User: The target is a Toprim domain-containing protein from Candidatus Woesearchaeota archaeon.

Target sequence: MHHQDYELLLSFLEKIKEEKTLIIVEGKKDKRALELRGIDINQIVLLGKPLFLVVEEIVQKIDEEHLPKRVVLLTDLDVEGRKLYSTLCQDLNTHGIQINNELRNFLSKNTKLKQIEGLTSYLSTLQH

Starting nanobody: QVQLVESGGGLVQPGGSLRLSCVDSRSDDDVIAENWYRQAPGKERELVAALLIRGKPSYADSVKGRFTISRDNAKNTVYLQMRDLKPEDTAVYYCNLELAGSTSGSPWGQGTQVTVSS

Predicted starting complex, target first:
């Protein structure tokens, strides 16, 4: 178990929390995993509705709360999650919203996770 | 091209049931959601139910527990089973597909009218 990976992962999560960056996840288990790590529930956007409506929610939140036009997108790392990722990137880019890929790239390179809901188990393993 | 055909609407008494169908004549691996919307006179079109990626259903709060969305992949058909219908469910119902890489959904069809008598 790599202590440096744990510290780096925590630093990504702390940066998201402190900057009030919106983070988009596929499901309620992913949301709970992030909440357990101290991410404010108001920073987490679920893909629990059609992507058009998700993009509307993101744009509205950024405008109303004067947030940075930059989000973290954590779809699952499998084939279907990559389809969601590319579609959301295209839609968000048309609204001038950039994707911060640092955390997603870290997870892709440094873990064997194919599903973000496994993040909770992974983080628990690293704490010990 | 996406070609959608909605059917199954009609006149029903309060407390009754209907099953709406949406047939997509073209099967497409690029579908990332199948949705049902409705629009009542003088109101904006609203999402009623969706089958999201990985087959996850999602429902508007006003229909949870009464409506069920499902799919028959062999028939390329999405169903909306509506139970315990209420007058406020009266609307034209539309199905719609969300496609990978699209900035908008499929074109809207004619829809199917559901009328729940008071």
């Amino acid at each position: 178990m790599h202590h440096q990976d744990y510290e780096l992962l925590l630093s990504f999560l702390e940066k998201i929390k402190e900057e009030k960056t919106l983070i988009i996840v596929e499901g309620k288990k992913d949301k709970r995993a992030l909440e357990l790590r101290g991410i404010d529930i108001n920073q987490i956007v679920l893909l629990g509705k059609p992507l058009f409506l998700v993009v509307e929610e993101i744009v509205q939140k950024i405008d109303e709360e004067h947030l940075p036009k930059r989000v973290v997108l954590l779809t699952d790392l499998d084939v279907e999650g990559r389809k969601l990722y590319s579609t959301l990137c295209q839609d968000l880019n048309t609204h001038g919203i950039q994707i911060n890929n640092e955390l997603r790239n870290f997870l892709s390179k440094n873990t064997k996770l194919k599903q973000i809901e496994g993040l909770t188990s992974y983080l628990s393993t690293l704490q010990h | 091209q996406v070609q959608l055909v909605e059917s199954g609407g009609g006149l029903v008494q309060p407390g009754g049931s209907l099953r709406l169908s949406c047939v997509d004549s073209r099967s497409d691996d690029d579908v990332i959601a199948e949705n049902w919307y409705r629009q009542a006179p003088g109101k904006e079109r609203e999402l009623v139910a969706a089958l999201l990626i990985r087959g996850k259903p999602s429902y508007a709060d006003s229909v949870k527990g009464r409506f069920t969305i499902s799919r028959d992949n062999a028939k390329n058909t999405v169903y909306l089973q509506m139970r315990d219908l209420k007058p406020e469910d009266t609307a034209v119902y539309y199905c719609n597909l969300e496609l990978a890489g699209s900035t908008s959904g499929s074109p809207w069809g004619q829809g199917t009218q559901v009328t729940v008598s008071s």

Expert: All structures and binding changes here come from a model's assessment of each variant's interface, not from measurement.

User: Numbering each chain sequentially, what about binder isoleucine 32 to leucine? Ile32, in CDR1, rests against target Leu51.

Expert: The variant outperforms the start in silico and becomes the working design. Leu32 meets target Thr87 instead, and its branching farther from the backbone may suit that helix.

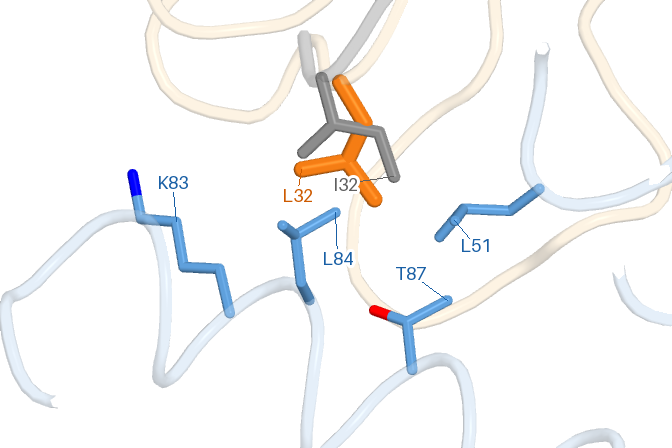
Isoleucine 32 to leucine, with the old side chain gray, the new one orange, and target Leu51, Lys83, Leu84 and Thr87 blue. In every panel, a dashed line is a polar contact in that particular model; the text counts only contacts that most of the models share.

User: What about aspartate 30 to glycine, arginine 54 to tyrosine, glutamate 98 to aspartate and threonine 103 to valine? Arg54 forms salt bridges with target Glu26 and Asp78, while Glu98 hydrogen-bonds to the backbone of target Leu51 and Phe52. The others make marginal contact.

Expert: That is a large predicted loss, with no reliable pose. Removing the positive charge and shortening the acid could break both attachments, though neither effect is isolated.

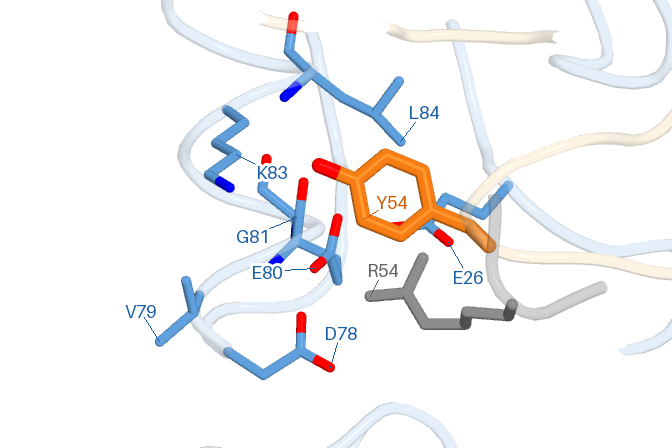
Arginine 54 to tyrosine, overlaid on the earlier pose near target Glu26 and Asp78.

User: And asparagine 35 to tyrosine, serine 58 to histidine, glutamate 98 to tryptophan and glycine 101 to alanine? Besides Glu98's bonds, Asn35 touches target Pro50, Ser58 bonds to target Gly48, and Gly101's backbone bonds to target Thr87 and Gln90.

Expert: The calculation strongly disfavors this and cannot place the binder confidently. The rings may crowd the site, and tryptophan cannot accept glutamate's hydrogen bonds.

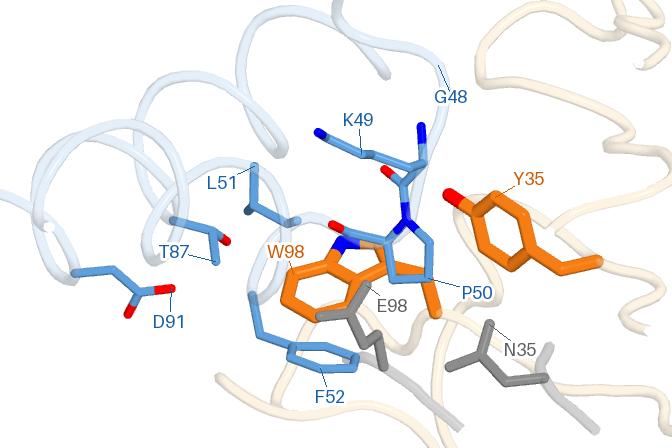
Glutamate 98 to tryptophan and asparagine 35 to tyrosine, near target Pro50, Leu51 and Phe52.

User: How about aspartate 30 to tyrosine, leucine 52 to isoleucine, serine 58 to threonine and leucine 99 to phenylalanine? In CDR2, Leu52 lies against target Gly48, Lys49 and Pro50, the loop Ser58 bonds to. Asp30 and Leu99 only graze the target.

Expert: Predicted binding is weaker. Tyr30 bonds to target Glu80 and Thr58 keeps serine's bond, but Ile52 and binder Ala50 lose target Pro50. A poorer fit around that proline may outweigh the added contacts.

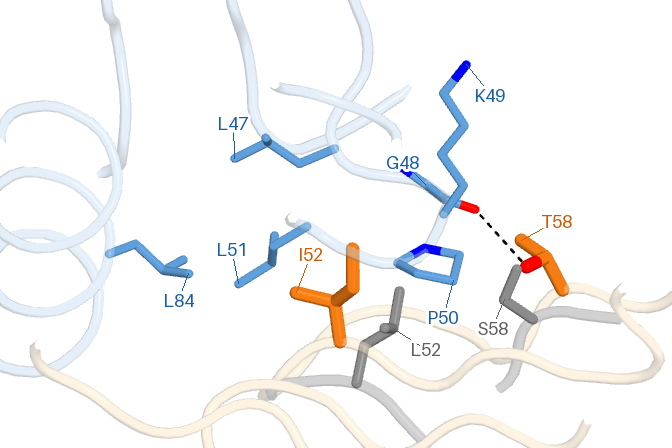
Leucine 52 to isoleucine and serine 58 to threonine, near target Gly48, Lys49 and Pro50.

User: What does serine 104 to leucine do? This CDR3 residue has no lasting target contact.

Expert: It gives a predicted gain and joins the working design. Leu104 also finds no steady partner, but binder Ser102 now bonds to target Asp91, suggesting an indirect effect on loop shape.

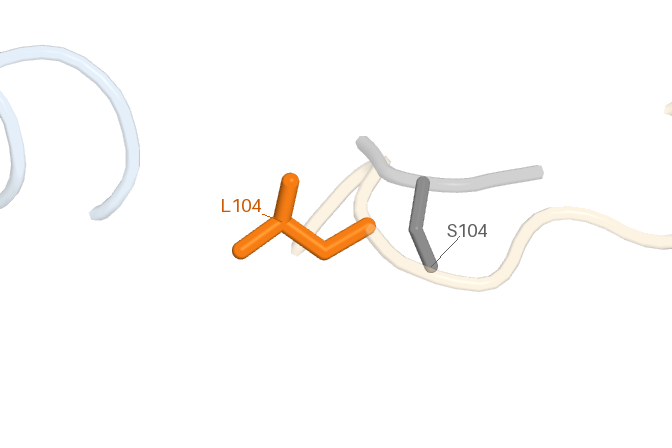
Serine 104 to leucine, with no target residue close enough to draw.

User: What of asparagine 35 to phenylalanine, leucine 52 to phenylalanine, lysine 56 to arginine and serine 58 to arginine? Lys56 skims target Glu26, and the others meet the target's Gly48 to Pro50 loop.

Expert: The variant underperforms badly in silico, leaving no trustworthy pose. Several larger side chains may be too much for that loop to accommodate.

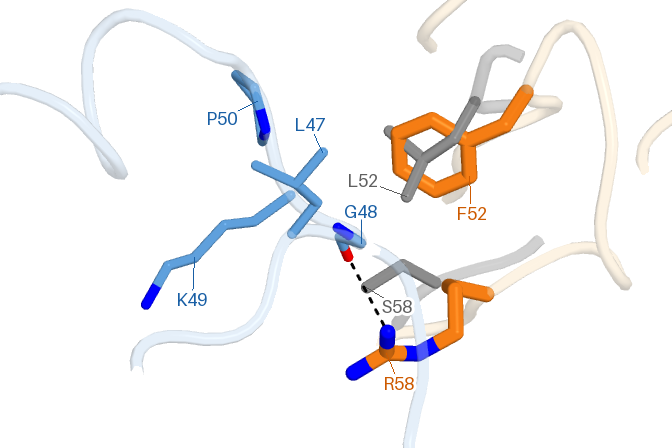
Leucine 52 to phenylalanine and serine 58 to arginine, near target Gly48 and Pro50.

User: And aspartate 30 to tyrosine, leucine 52 to alanine, arginine 54 to glutamine and lysine 56 to methionine? Asp30 now pairs with target Lys83, and Arg54 with target Glu26, Asp76 and Asp78. Leu52 and Lys56 sit as before.

Expert: Predicted binding is far weaker, and the pose is uncertain. Lost salt bridges and reduced hydrophobic contact are both plausible causes.

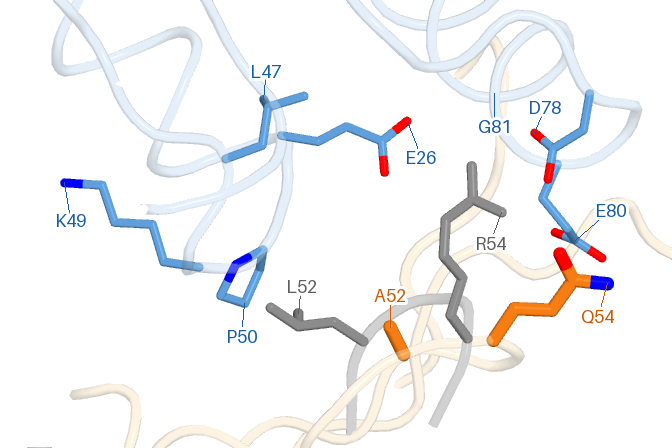
Arginine 54 to glutamine and leucine 52 to alanine, overlaid on the earlier pose near target Glu26, Pro50 and Asp78.

User: What about leucine 32 to phenylalanine, where leucine touches target Thr87?

Expert: It is disfavored by the calculation. Phe32 additionally reaches target Leu51, Lys83 and Leu84, but binder Ser102 loses target Asp91. The ring may gain contact at the cost of displacing CDR3.

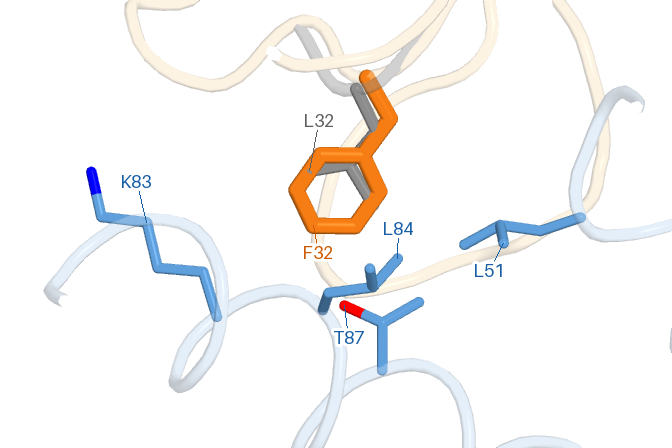
Leucine 32 to phenylalanine, near target Leu51, Lys83, Leu84 and Thr87.

User: And leucine 32 to valine, at that same contact?

Expert: This is predicted to bind much more weakly. Val32 touches target Lys83 instead of Thr87, and binder Ser102 again loses its bond. Valine is shorter and branches early like isoleucine, so both reach and shape probably matter.

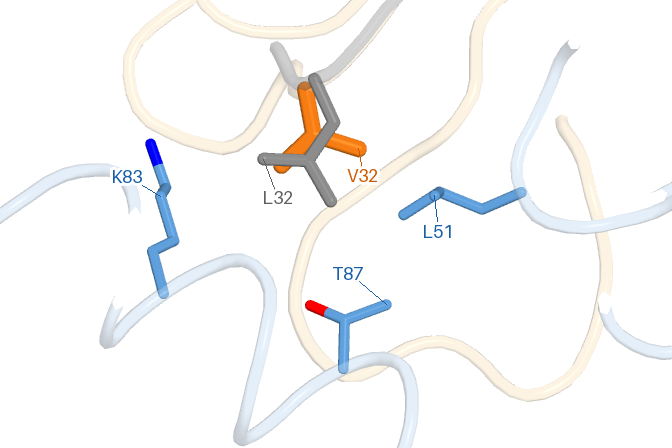
Leucine 32 to valine, near target Lys83 and Thr87.

User: What happens with lysine 56 to glutamate, where lysine brushes target Glu26?

Expert: Predicted binding is about unchanged, so Lys56 stays. Glu56 has no stable partner, and binder Arg54 loses target Asp76. Position 56 seems too peripheral for its charge to matter much.

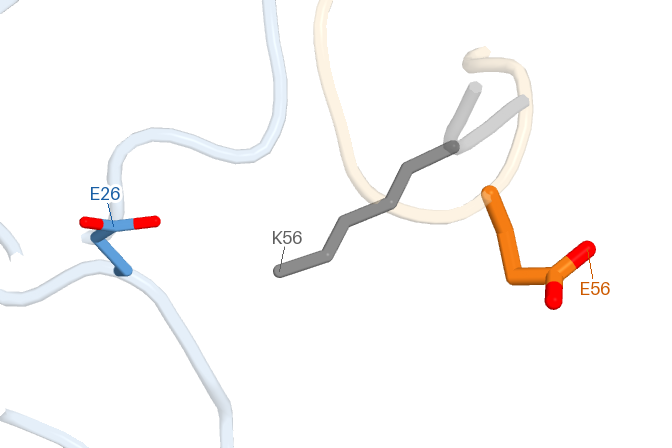
Lysine 56 to glutamate, near target Glu26.

User: And glycine 105 to asparagine, at a CDR3 position without steady target contact?

Expert: The calculation has no clear preference, and Gly105 remains. Asn105 also stays off the target, which probably explains the tolerance.

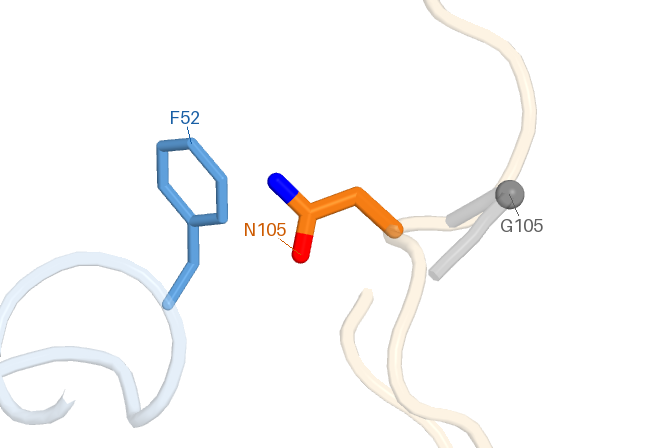
Glycine 105 to asparagine near target Phe52, with the old binder overlaid on the new pose.

User: How does threonine 103 to tyrosine fare? Thr103 now touches target Leu51 and hydrogen-bonds to target Asp91.

Expert: It is a predicted loss. Tyr103 leans on target Thr94, and neither it nor binder Ser102 bonds to Asp91. A small hydroxyl side chain seems better placed to meet that acid.

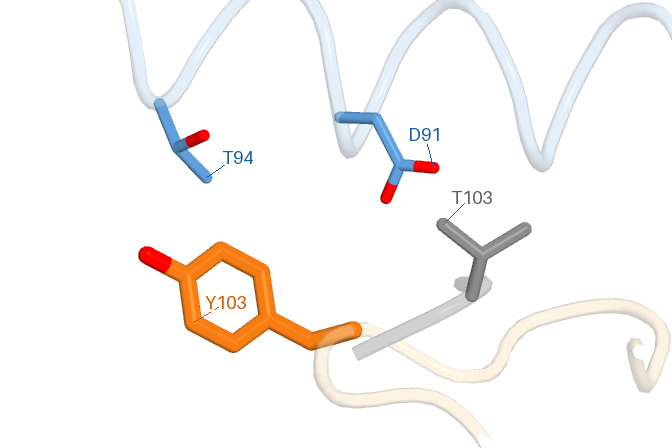
Threonine 103 to tyrosine near target Asp91 and Thr94, with the old binder overlaid on the new pose.

User: What about lysine 56 to glycine, removing the side chain that skims target Glu26?

Expert: It performs about the same in silico and is not kept. Gly56 makes no lasting contact, again suggesting that this side chain contributes little.

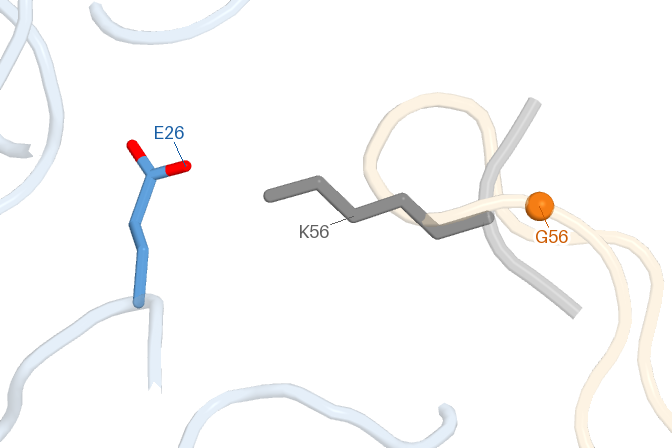
Lysine 56 to glycine, near target Glu26.

User: And alanine 100 to leucine? In CDR3, Ala100 just reaches target Thr87.

Expert: Predicted binding holds level, so Ala100 stays. Leu100 contacts target Lys83 while binder Ser102 loses target Asp91, possibly an even trade.

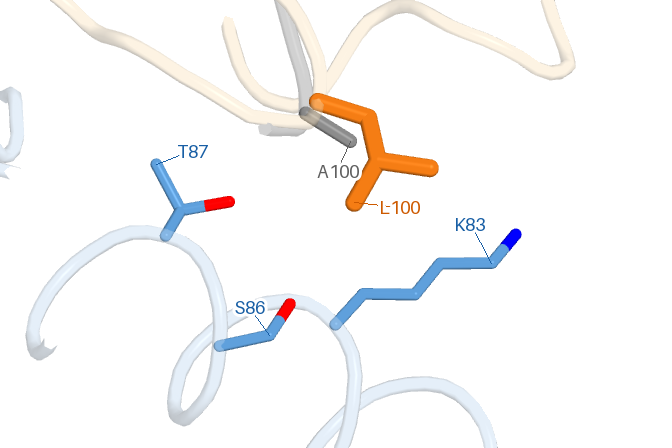
Alanine 100 to leucine, near target Lys83, Ser86 and Thr87.

User: What of aspartate 30 to glycine, alanine 50 to tyrosine, leucine 99 to phenylalanine and glycine 101 to arginine? Asp30 pairs with target Lys83 and Ala50 touches target Pro50. Gly101 bonds to target Thr87, which Leu99 grazes.

Expert: The predicted loss is large, with no dependable pose. Bulk replacing the tiny Ala50 and Gly101 may prevent close approach, though no single substitution can be blamed.

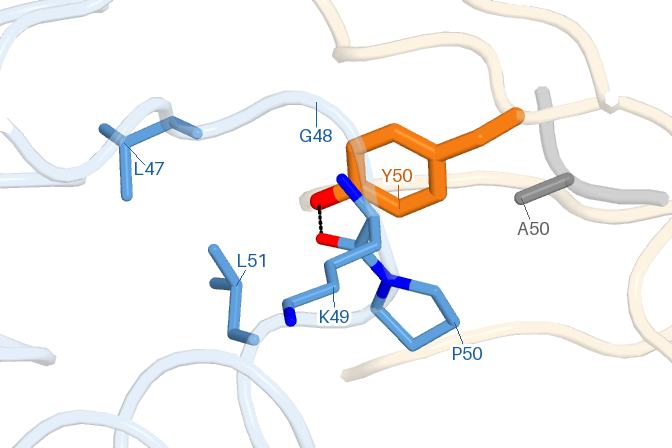
Alanine 50 to tyrosine, near target Lys49, Pro50 and Leu51.

User: How about leucine 32 to methionine, asparagine 35 to tyrosine, leucine 52 to methionine and lysine 56 to arginine? Leu32 meets target Thr87, Asn35 and Leu52 meet target Pro50, and Lys56 is peripheral.

Expert: This is strongly disfavored by the calculation, and no convincing pose emerges. Crowding by a ring at 35 is one possibility, consistent with the other variants carrying one.

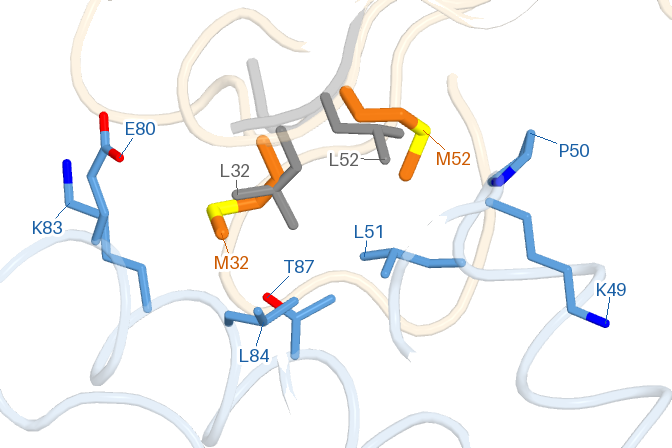
Leucine 52 to methionine and leucine 32 to methionine, near target Pro50 and Thr87.

User: And leucine 52 to glycine alone, where leucine covers target Gly48, Lys49 and Pro50?

Expert: Predicted binding is much weaker. Gly52 loses those contacts, although binder Tyr37 picks up target Phe52. Leucine's hydrophobic cover over the loop appears to be an anchor.

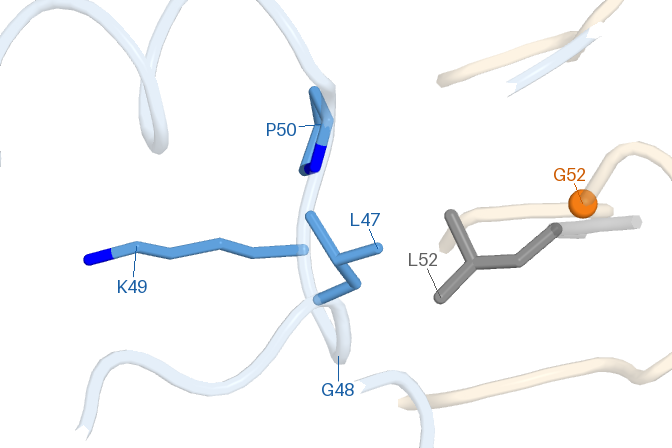
Leucine 52 to glycine, near target Gly48, Lys49 and Pro50.

User: What about alanine 33 to serine, glutamate 34 to asparagine, serine 58 to valine and serine 106 to asparagine? Only Ser58 has a steady contact, its bond to the backbone of target Gly48.

Expert: The variant is predicted to bind more tightly and becomes the working design. Ser33 brushes target Pro50, Val58 only grazes target Gly48, and neither asparagine engages. Binder Ile53 gains target Glu80 while binder Arg54 loses target Asp76. These contacts do not explain the gain or single out a substitution.

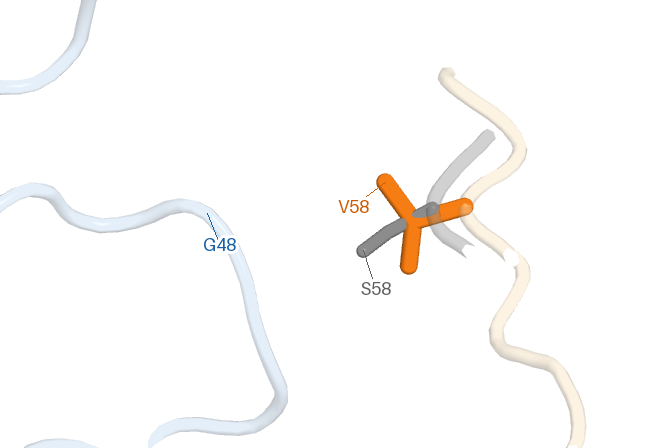
Serine 58 to valine, near target Gly48.

User: Which design is best overall?

Expert: That one, which far outperforms the start in silico. It carries Leu32, Ser33, Asn34, Val58, Leu104 and Asn106.

Final sequence: QVQLVESGGGLVQPGGSLRLSCVDSRSDDDVLSNNWYRQAPGKERELVAALLIRGKPVYADSVKGRFTISRDNAKNTVYLQMRDLKPEDTAVYYCNLELAGSTLGNPWGQGTQVTVSS

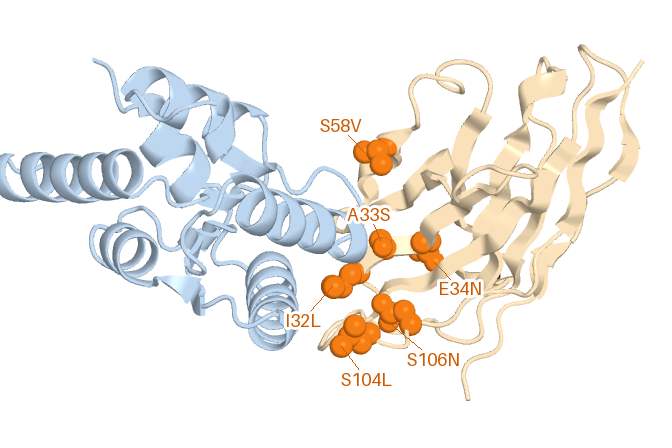
The final complex, with the target pale blue, the binder pale orange and substituted side chains as orange spheres.

User: What does this target want from a binder?

Expert: The predictions favor a snug fit around target Pro50, supplied by binder Leu52, compact Asn35 and Ala50, and framework Leu47. Along the target helix, they favor binder Leu32 against Thr87 and a small hydroxyl side chain, Thr103, at Asp91. Leu104 seems to help indirectly.

The favored designs also keep positive Arg54 at target Glu26 and Asp78, Glu98 accepting backbone hydrogen bonds from target Leu51 and Phe52, and Gly101 close to target Thr87, though these change only in combinations. Binder positions 56, 100 and 105 tolerate the single substitutions tried.

The predictions argue against removing the side chain at 52, valine or phenylalanine at 32, tyrosine at 103 and, less certainly, bulky rings around target Pro50. Extra contacts alone do not ensure stronger predicted binding.